Designing a small binder for an Asp23/Gls24 family protein

A protein surface made of a strand edge and a neighbouring helix poses a mixed chemical problem. The strand offers backbone groups that can form hydrogen bonds, while the side chains around it range from oily to charged. A binder has to accommodate all of these at once. Here that surface belongs to an Asp23/Gls24 family envelope stress response protein from Metamycoplasma, and the binder is a minibinder of 86 residues. All structures and binding effects below come from computation, and none has been measured.

The target sequence, which may be one domain of the protein, is: MNLENIKEIIISNIEMIAGIAGFRSITNDDDTKLDSRNIVIEESLEFPKILNVSIGLVLITNVSAKHIVEEIHQIITYELSKSEYVLGKLEIYIKGTK

The starting binder sequence is: QELIELVIDLLKDFADEPKLSNSVYVIFEYDDEENIIIVTFTPNSGGDTTEIIIYFYLDKDDEDLEKFKERLEKFDSKFIKIELKQ

Predicted starting complex, target first:
């Protein structure tokens, strides 16, 4: 399974999580991009087969941030366990609540 | 103010269940220059080594930040390390 297919599966599963009101850019700017900058999955430049994931979120009011982060982590590690890739760093940017 | 409440809820969740996956402990930091609260989950040396970092983007108008820092300092758990930058 190639990296782009793995990324698509991970992104699709993360986008289905209940409790996330929306996704936002991981940067401080508000520009819109053709490529999603809301969920970024990149192979480490230092270590092949290590993926780093960055996600910008807006959470629904009164949801547990811990449980959302745990669900994201579980999705990524499960999908990567079927491949040669391993998760290196998971960064989550909480931009607000709705 | 709503993001500070999320951080407080996160702190309480760790008091009830002190680990996120295989993390050893959690570090809470405030970065005054970026006006963010950074929560870092320290990886388990023997298992999943994933570093998990959560950034809470505060509004510049959050007047209760000092009360939040006081609550962090009062929190007692062997799995939570409180580290306030600046």
């Amino acid at each position: 399974m190639n990296l782009e297919n793995i990324k698509e599966i991970i992104i699709s599963n993360i986008e289905m999580i209940a409790g996330i009101a929306g996704f936002r850019s991981i940067t401080n700017d508000d520009d819109t991009k053709l490529d999603s900058r809301n969920i970024v999955i990149e192979e480490s430049l230092e270590f092949p087969k290590i993926l780093n994931v960055s996600i910008g979120l807006v959470l629904i009011t009164n949801v547990s941030a811990k449980h959302i982060v745990e669900e994201i982590h579980q999705i990524i590690t499960y999908e990567l366990s079927k491949s040669e890739y391993v998760l290196g760093k998971l960064e989550i940017y909480i931009k607000g609540t709705k | 103010q709503e993001l500070i409440e999320l951080v407080i809820d996160l702190l309480k969740d760790f008091a009830d269940e002190p680990k996120l996956s295989n993390s050893v402990y959690v570090i809470f930091e405030y970065d005054d220059e970026e006006n963010i609260i950074i929560v870092t989950f320290t990886p388990n040396s023997g298992g999943d080594t994933t570093e998990i970092i959560i950034y809470f983007y505060l509004d510049k108008d959050d007047e209760d930040l000092e009360k939040f820092k006081e609550r962090l300092e009062k929190f007692d758990s062997k799995f939570i390390k409180i580290e306030l930058k600046q």

In the starting model, the binder's third strand, E51 to Y57, pairs with the target backbone from G88 to I94. The binder's first helix and nearby loops meet the target helix carrying K66, V69, E70 and H73. Every mutation is made in the binder, and each trial is compared with the reference, meaning the best design so far. The starting design is the first reference.

Does Y57S sacrifice predicted binding strength? No, strength is about preserved. Y57, at the end of the binder's third strand, rests against target Y93 and K95 and makes a backbone hydrogen bond with I94. Serine loses these contacts and only grazes I94, while binder T50 slips off target H73. This end of the strand apparently contributes less than its contacts suggest. The reference stays.

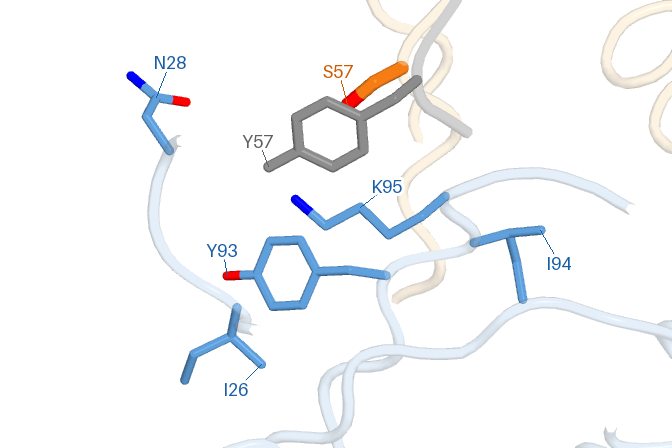
Y57S is shown near target Y93, I94 and K95, with the old side chain gray, the new one orange and target residues blue. Here and below, any dashes link polar atoms that lie close in one sampled model; some don't hold up in repeat predictions, and the text doesn't count them.

If I54V were the only difference from the reference, would binding remain the same? Yes, it is predicted to remain about the same. I54 sits midway along the third strand, against target V69 and I94. Valine keeps both partners and also touches I92, and binder F56 gains contact with target A65. Valine is shorter but still branched, nonpolar and comfortable in a strand, which probably explains the even exchange. It is not carried forward.

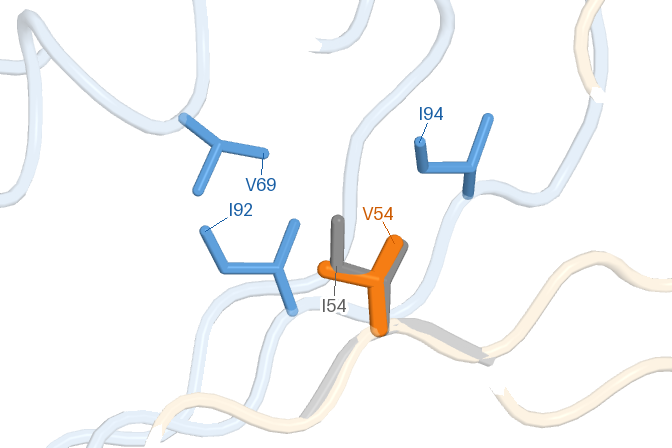
I54V is shown with target V69, I92 and I94.

True or false: relative to the reference, D13E+I54V would favor binding in the model. False; binding would be essentially unaffected. In the first helix, D13 hydrogen bonds to target S64 and lies against K66, and the longer glutamate does both with the same charge. V54 behaves as before. Small gains at target K66 and A65 come with small losses at H73 and E91. Both conservative mutations seem tolerated, and neither is kept.

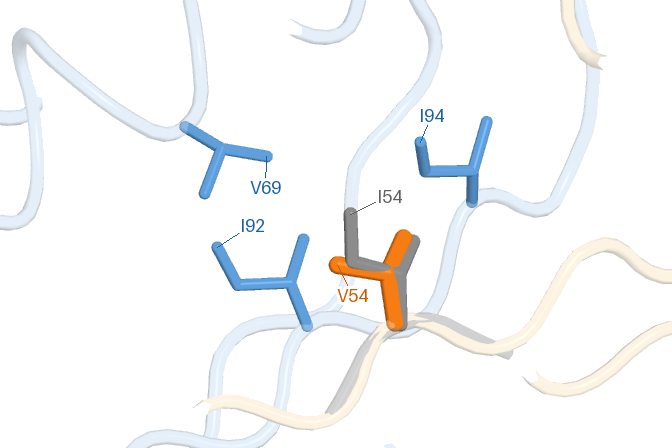
The I54V mutation of this pair is shown beside target V69, I92 and I94.

Could L6A boost the binder's predicted affinity? No, binding likely stays level. L6, in the first helix, only brushes target L59, V63 and T97, and alanine makes no lasting contact at all. Binder F56 again picks up target A65. Trimming a side chain that is so lightly engaged appears to cost little, and the reference is unchanged.

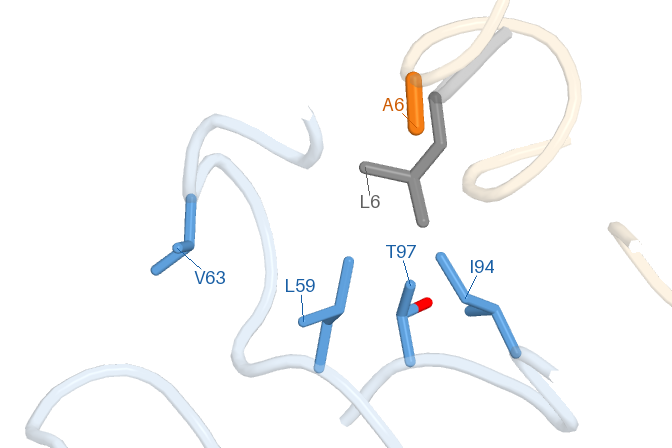
L6A is shown near target L59, V63, I94 and T97.

How should the I52F+I53L variant be ranked against the reference? Below it, according to the prediction. On the third strand, I52 touches target H73 and L90, and phenylalanine extends that reach to V69 and I92. Leucine at 53 keeps the backbone bonds to target L90 and I92 but loses isoleucine's packing on K89 and E91. Binder D48 and T50 also lose their hold on target H73. The ring may crowd that histidine, or leucine may suit the strand less well, but the trial cannot separate them. Both are dropped.

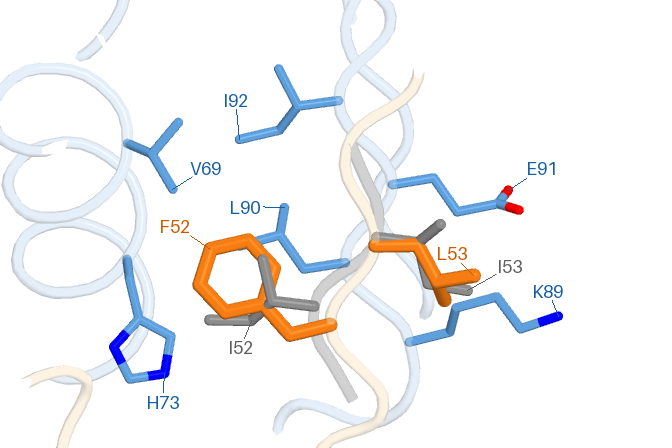
I52F+I53L is shown among target V69, H73 and K89 through I92.

Does T50S sacrifice binding strength? No, the computed strength is roughly preserved. T50, in the loop before the third strand, sits against target H73 and L87 and hydrogen bonds to the L87 backbone. Serine keeps the L87 packing but bonds to H73 instead. Both residues carry a small hydroxyl side chain, and trading one polar partner for another seems to be neutral. The reference keeps its threonine.

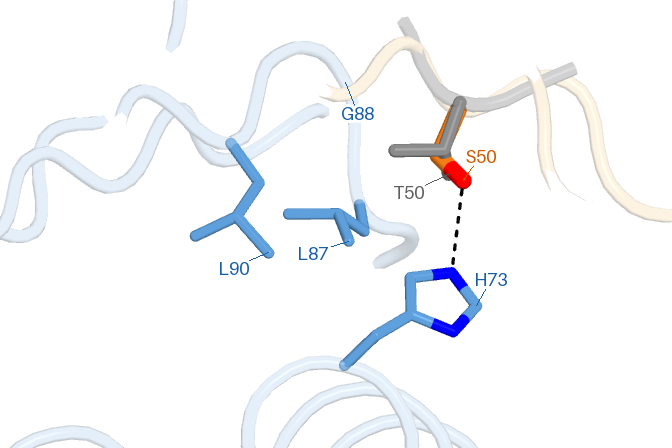
T50S is shown with target H73, L87, G88 and L90.

If Y57F were the only difference from the reference, would predicted binding remain the same? Yes, or very nearly. Phenylalanine retains the packing on target Y93 and K95 and the backbone bond with I94. At the binder's N terminus, Q1 gains contacts with target T61 and T97, and L3 with I94, without a clear benefit. Together with Y57S, this suggests that neither the hydroxyl nor the ring is essential. Tyrosine stays.

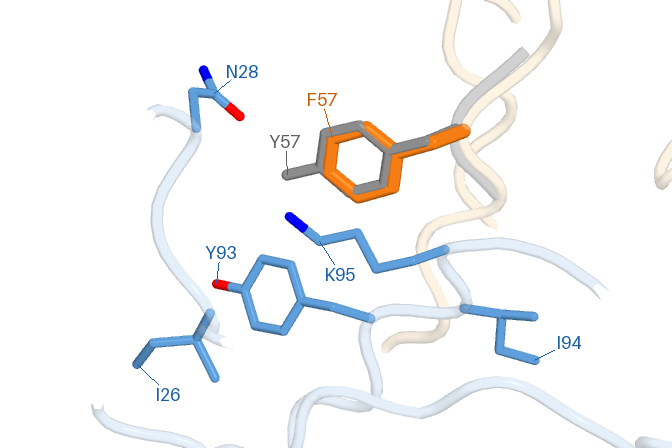
Y57F is shown beside target Y93, I94 and K95.

True or false: relative to the reference, I53W+I54H would favor binding. False; it is predicted to disfavor binding strongly. In the reference, I53 lies over target K89 and E91, and I54 meets V69 and I94. The variant cannot be placed reliably on the target, so its contacts are unknown. Tryptophan adds considerable bulk, and histidine brings a polar ring to an oily patch. Either could disturb the strand pairing, and the pair is discarded.

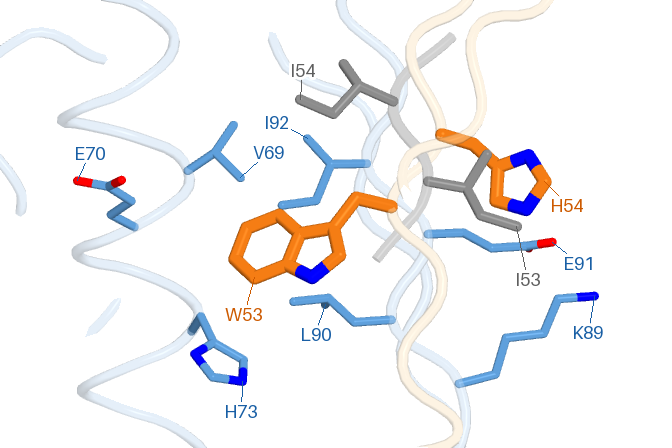
I53W+I54H is shown with target V69, E70, H73 and K89 through I92.

Could F14L+T50S boost affinity for the target? Yes, the prediction is that it does. Leucine at 14, in the first helix, leans on target K66 just as phenylalanine does, and S50 again hydrogen bonds to H73. Binder Q1 gains hydrogen bonds with target N62 and T97, L3 reaches I94, and D48 loses its bond to H73. Since T50S alone is neutral, the gain presumably needs F14L, either by itself or in combination. A smaller side chain might let the helix settle better, though the contacts do not establish this. Both mutations enter the new reference.

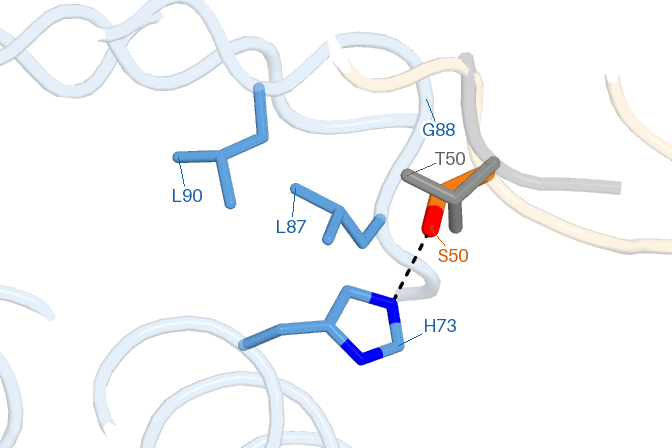
The T50S mutation of this pair is shown near target H73, L87, G88 and L90.

How should the K19Q variant be ranked against the reference in predicted binding? About level with it. K19, in the loop after the first helix, hydrogen bonds to target K66 through its backbone, and glutamine does the same. A bond made by the main chain can survive a change of side chain, which likely explains why removing the positive charge matters so little. The mutation is not kept.

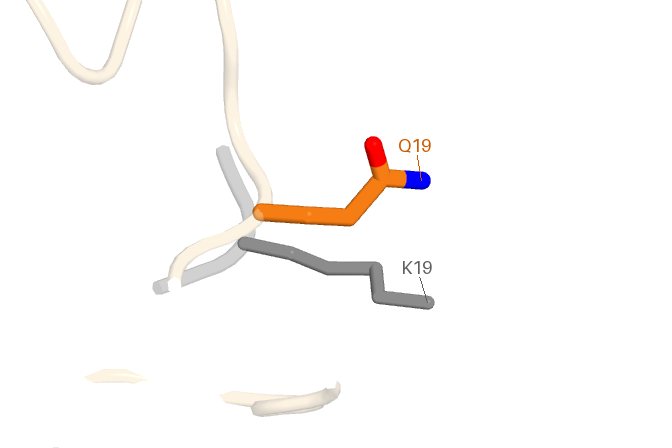
K19Q is shown with no target residue near enough to be drawn.

Does L6F+L10F sacrifice binding strength? Yes, predicted strength falls. In the current reference these first-helix leucines touch target T97 and K66, respectively. F6 adds contacts with target L59, V63 and A65, and F10 also reaches A65. There are gains elsewhere at K66 and H73, but binder Q1 and L3 lose their contacts with target N62, T97 and I94. The added bulk may shift the helix, although neither ring can be blamed individually. A longer set of contacts does not guarantee a better design, and the leucines remain.

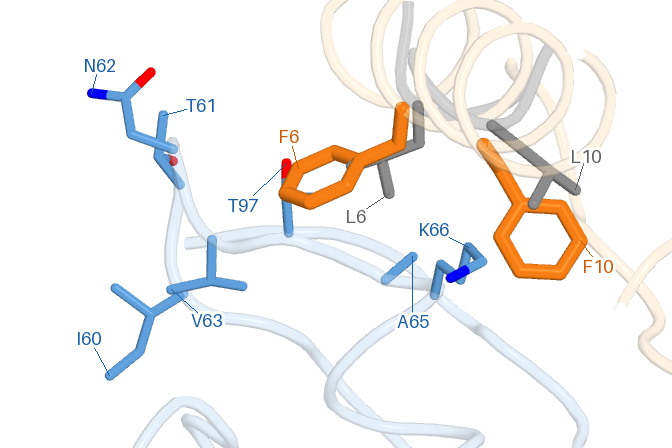
L6F+L10F is shown near target T61, N62, V63, A65, K66 and T97.

If D13Q+E17I were the only difference from the reference, would binding remain the same? No, it is expected to decrease. Glutamine at 13 keeps the hydrogen bond to target S64 and the packing on K66. E17, in the following loop, makes a salt bridge and a backbone hydrogen bond with K66, while sitting close to the like charge of target E70. Isoleucine loses both bonds and hardly reaches K66. Binder L20 and S21 also let go of target E70 and H73, despite other gains at V69 and H73. Removing negative charge near the lysine is a plausible cause, but both mutations do that. Neither is adopted.

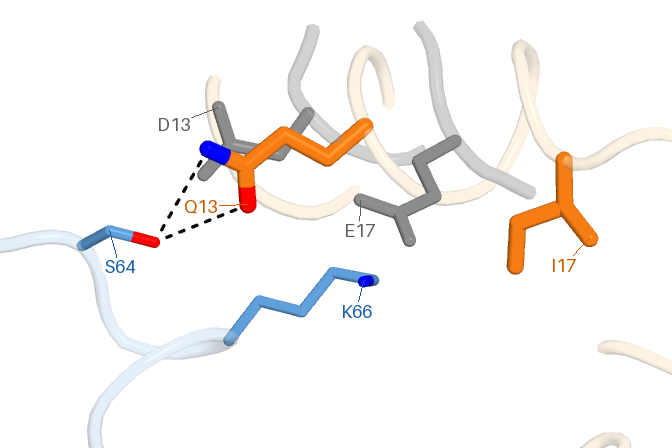
D13Q+E17I is shown with target S64 and K66.

True or false: relative to the reference, E17Q+F56N would favor binding in the model. False; it would disfavor binding by a wide margin. Glutamine removes the charge that E17 pairs with target K66. Asparagine replaces the third-strand ring that rests on target A65 and I94 with a small polar group. No dependable complex emerges, and this trial alone cannot say which loss matters more. The reference stands.

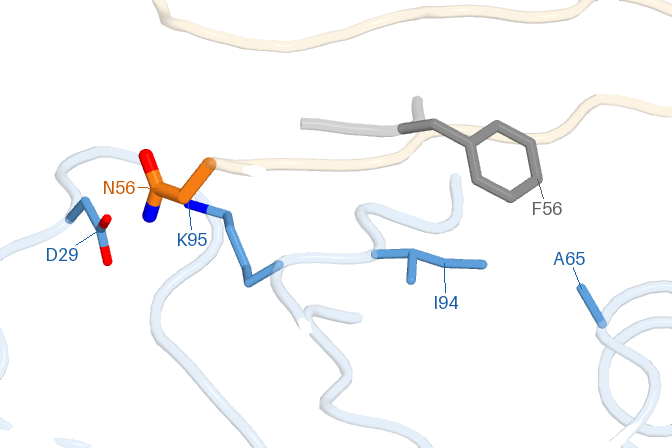
F56N, with the variant laid onto the earlier design's pose, is shown near target D29, A65, I94 and K95.

Could F56G boost predicted affinity? No, it likely reduces binding severely. Glycine removes the whole side chain that covers target A65 and I94, and the model no longer settles on a trustworthy arrangement. Glycine also makes a strand more flexible, so the damage may involve the binder's own structure as well as the lost hydrophobic contact. Phenylalanine is retained.

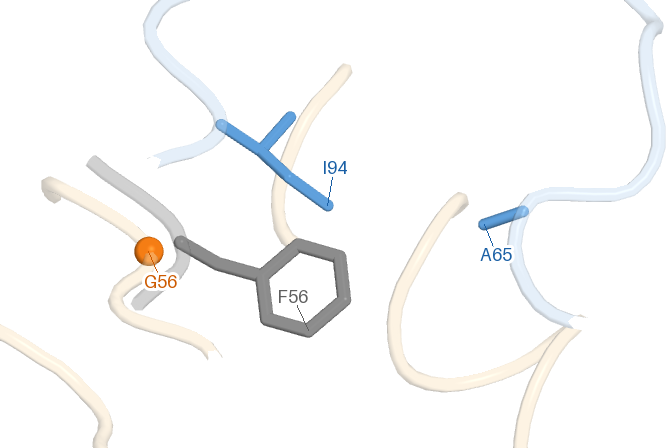
F56G is shown beside target A65 and I94.

How should the F56N variant be ranked against the reference? Far below it in predicted binding. Again the binder finds no reliable placement, even with E17 intact. F56N is therefore enough to account for the earlier result with E17Q+F56N, leaving the effect of E17Q unknown. Neither asparagine nor glycine supplies a large nonpolar surface for target A65 and I94, which is probably what this position needs. The reference is unchanged.

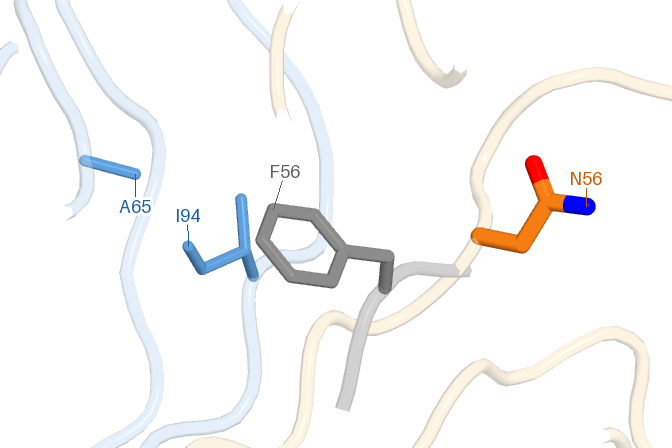
F56N, with the variant laid onto the earlier design's pose, is shown with target A65 and I94.

Does I53V sacrifice computed binding strength? No, strength is about preserved. Valine keeps the backbone bonds with target L90 and I92 but loses the packing on K89 and E91, while binder E51 gains a salt bridge with K89. The strand pairing seems to matter more here than the side-chain contact. Leucine loses that same packing, so the loss by itself is an unlikely explanation for the I52F+I53L result. Isoleucine stays.

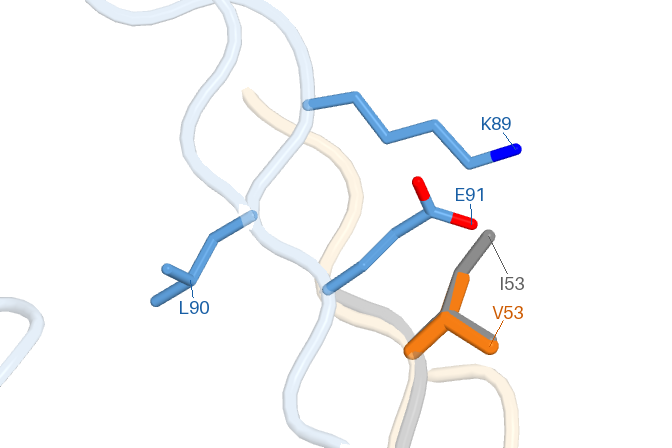
I53V is shown next to target K89, L90 and E91.

If L20R were the only difference from the reference, would binding remain the same? No, it is predicted to increase. L20, in the loop after the first helix, lies against target K66, V69 and E70, yet arginine has no persistent target contact. Elsewhere, binder E2 hydrogen bonds to target T97, E17 packs against K66 and P43 meets H73, while Q1 and L3 lose contacts. Arginine is well suited to solvent exposure and may let the loop adjust, but the contacts give no clear explanation for the gain. L20R joins the reference.

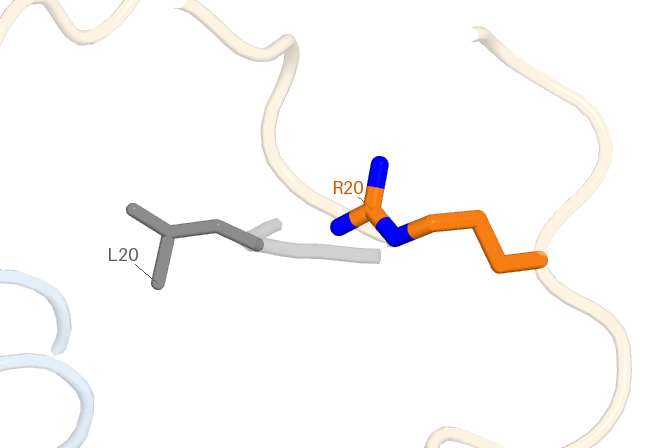
L20R is shown with the old binder laid onto the new pose and no target residue near enough to be drawn.

True or false: relative to the reference, S50R would favor predicted binding. False; it would disfavor binding. S50 hydrogen bonds to target H73 and sits against L87, whereas arginine only skims L87 and G88. Binder D48 loses its bond to target H73 and I53 loses contact with K89, although I52 gains L90. With serine and threonine both tolerated, the inference is that this loop position suits a short hydroxyl side chain better than a long, charged one. Serine is kept.

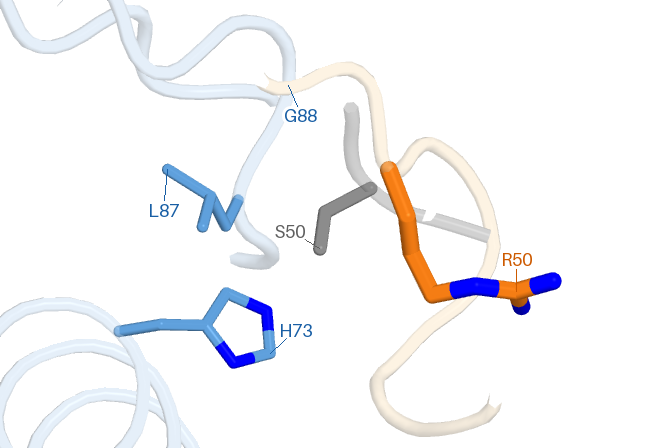
S50R is shown near target H73, L87 and G88.

The best design overall carries F14L+L20R+T50S. It is predicted to bind far better than the starting design, and its interface is modelled with confidence.

The final binder sequence is: QELIELVIDLLKDLADEPKRSNSVYVIFEYDDEENIIIVTFTPNSGGDTSEIIIYFYLDKDDEDLEKFKERLEKFDSKFIKIELKQ

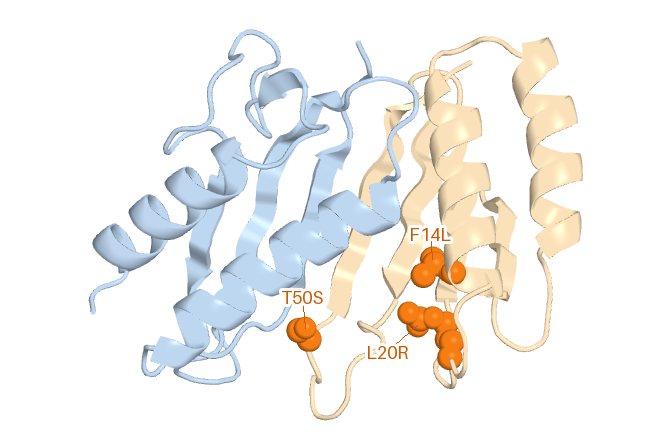
The whole final complex is shown with the target pale blue, the binder pale orange and the side chains that differ from the start as orange spheres.

For this target, the predictions favor a binder strand whose positions 51, 53 and 55 pair with the backbone of target G88, L90, I92 and I94. Along that strand they favor a large hydrophobic residue at 56, with phenylalanine covering target I94, and isoleucine or valine at 54 against V69 and I94. Position 53 also accepts either of these branched residues, and isoleucine remains the supported choice at 52. Positions 19 and 57 tolerate the replacements tried, and position 6 tolerates trimming.

Around the target helix, the predictions favor acidic residues at binder 13 and 17 near S64 and K66, leucines at 10 and 14 against K66, and a small hydroxyl side chain at 50 beside H73. Arginine is preferred to leucine at 20, despite making no lasting target contact. They argue against glycine or asparagine at 56, arginine at 50, and the D13Q+E17I pair that strips charge from beside target K66. They also disfavor the ring-adding pairs L6F+L10F, I52F+I53L and I53W+I54H, although the share of each mutation within those pairs remains unresolved.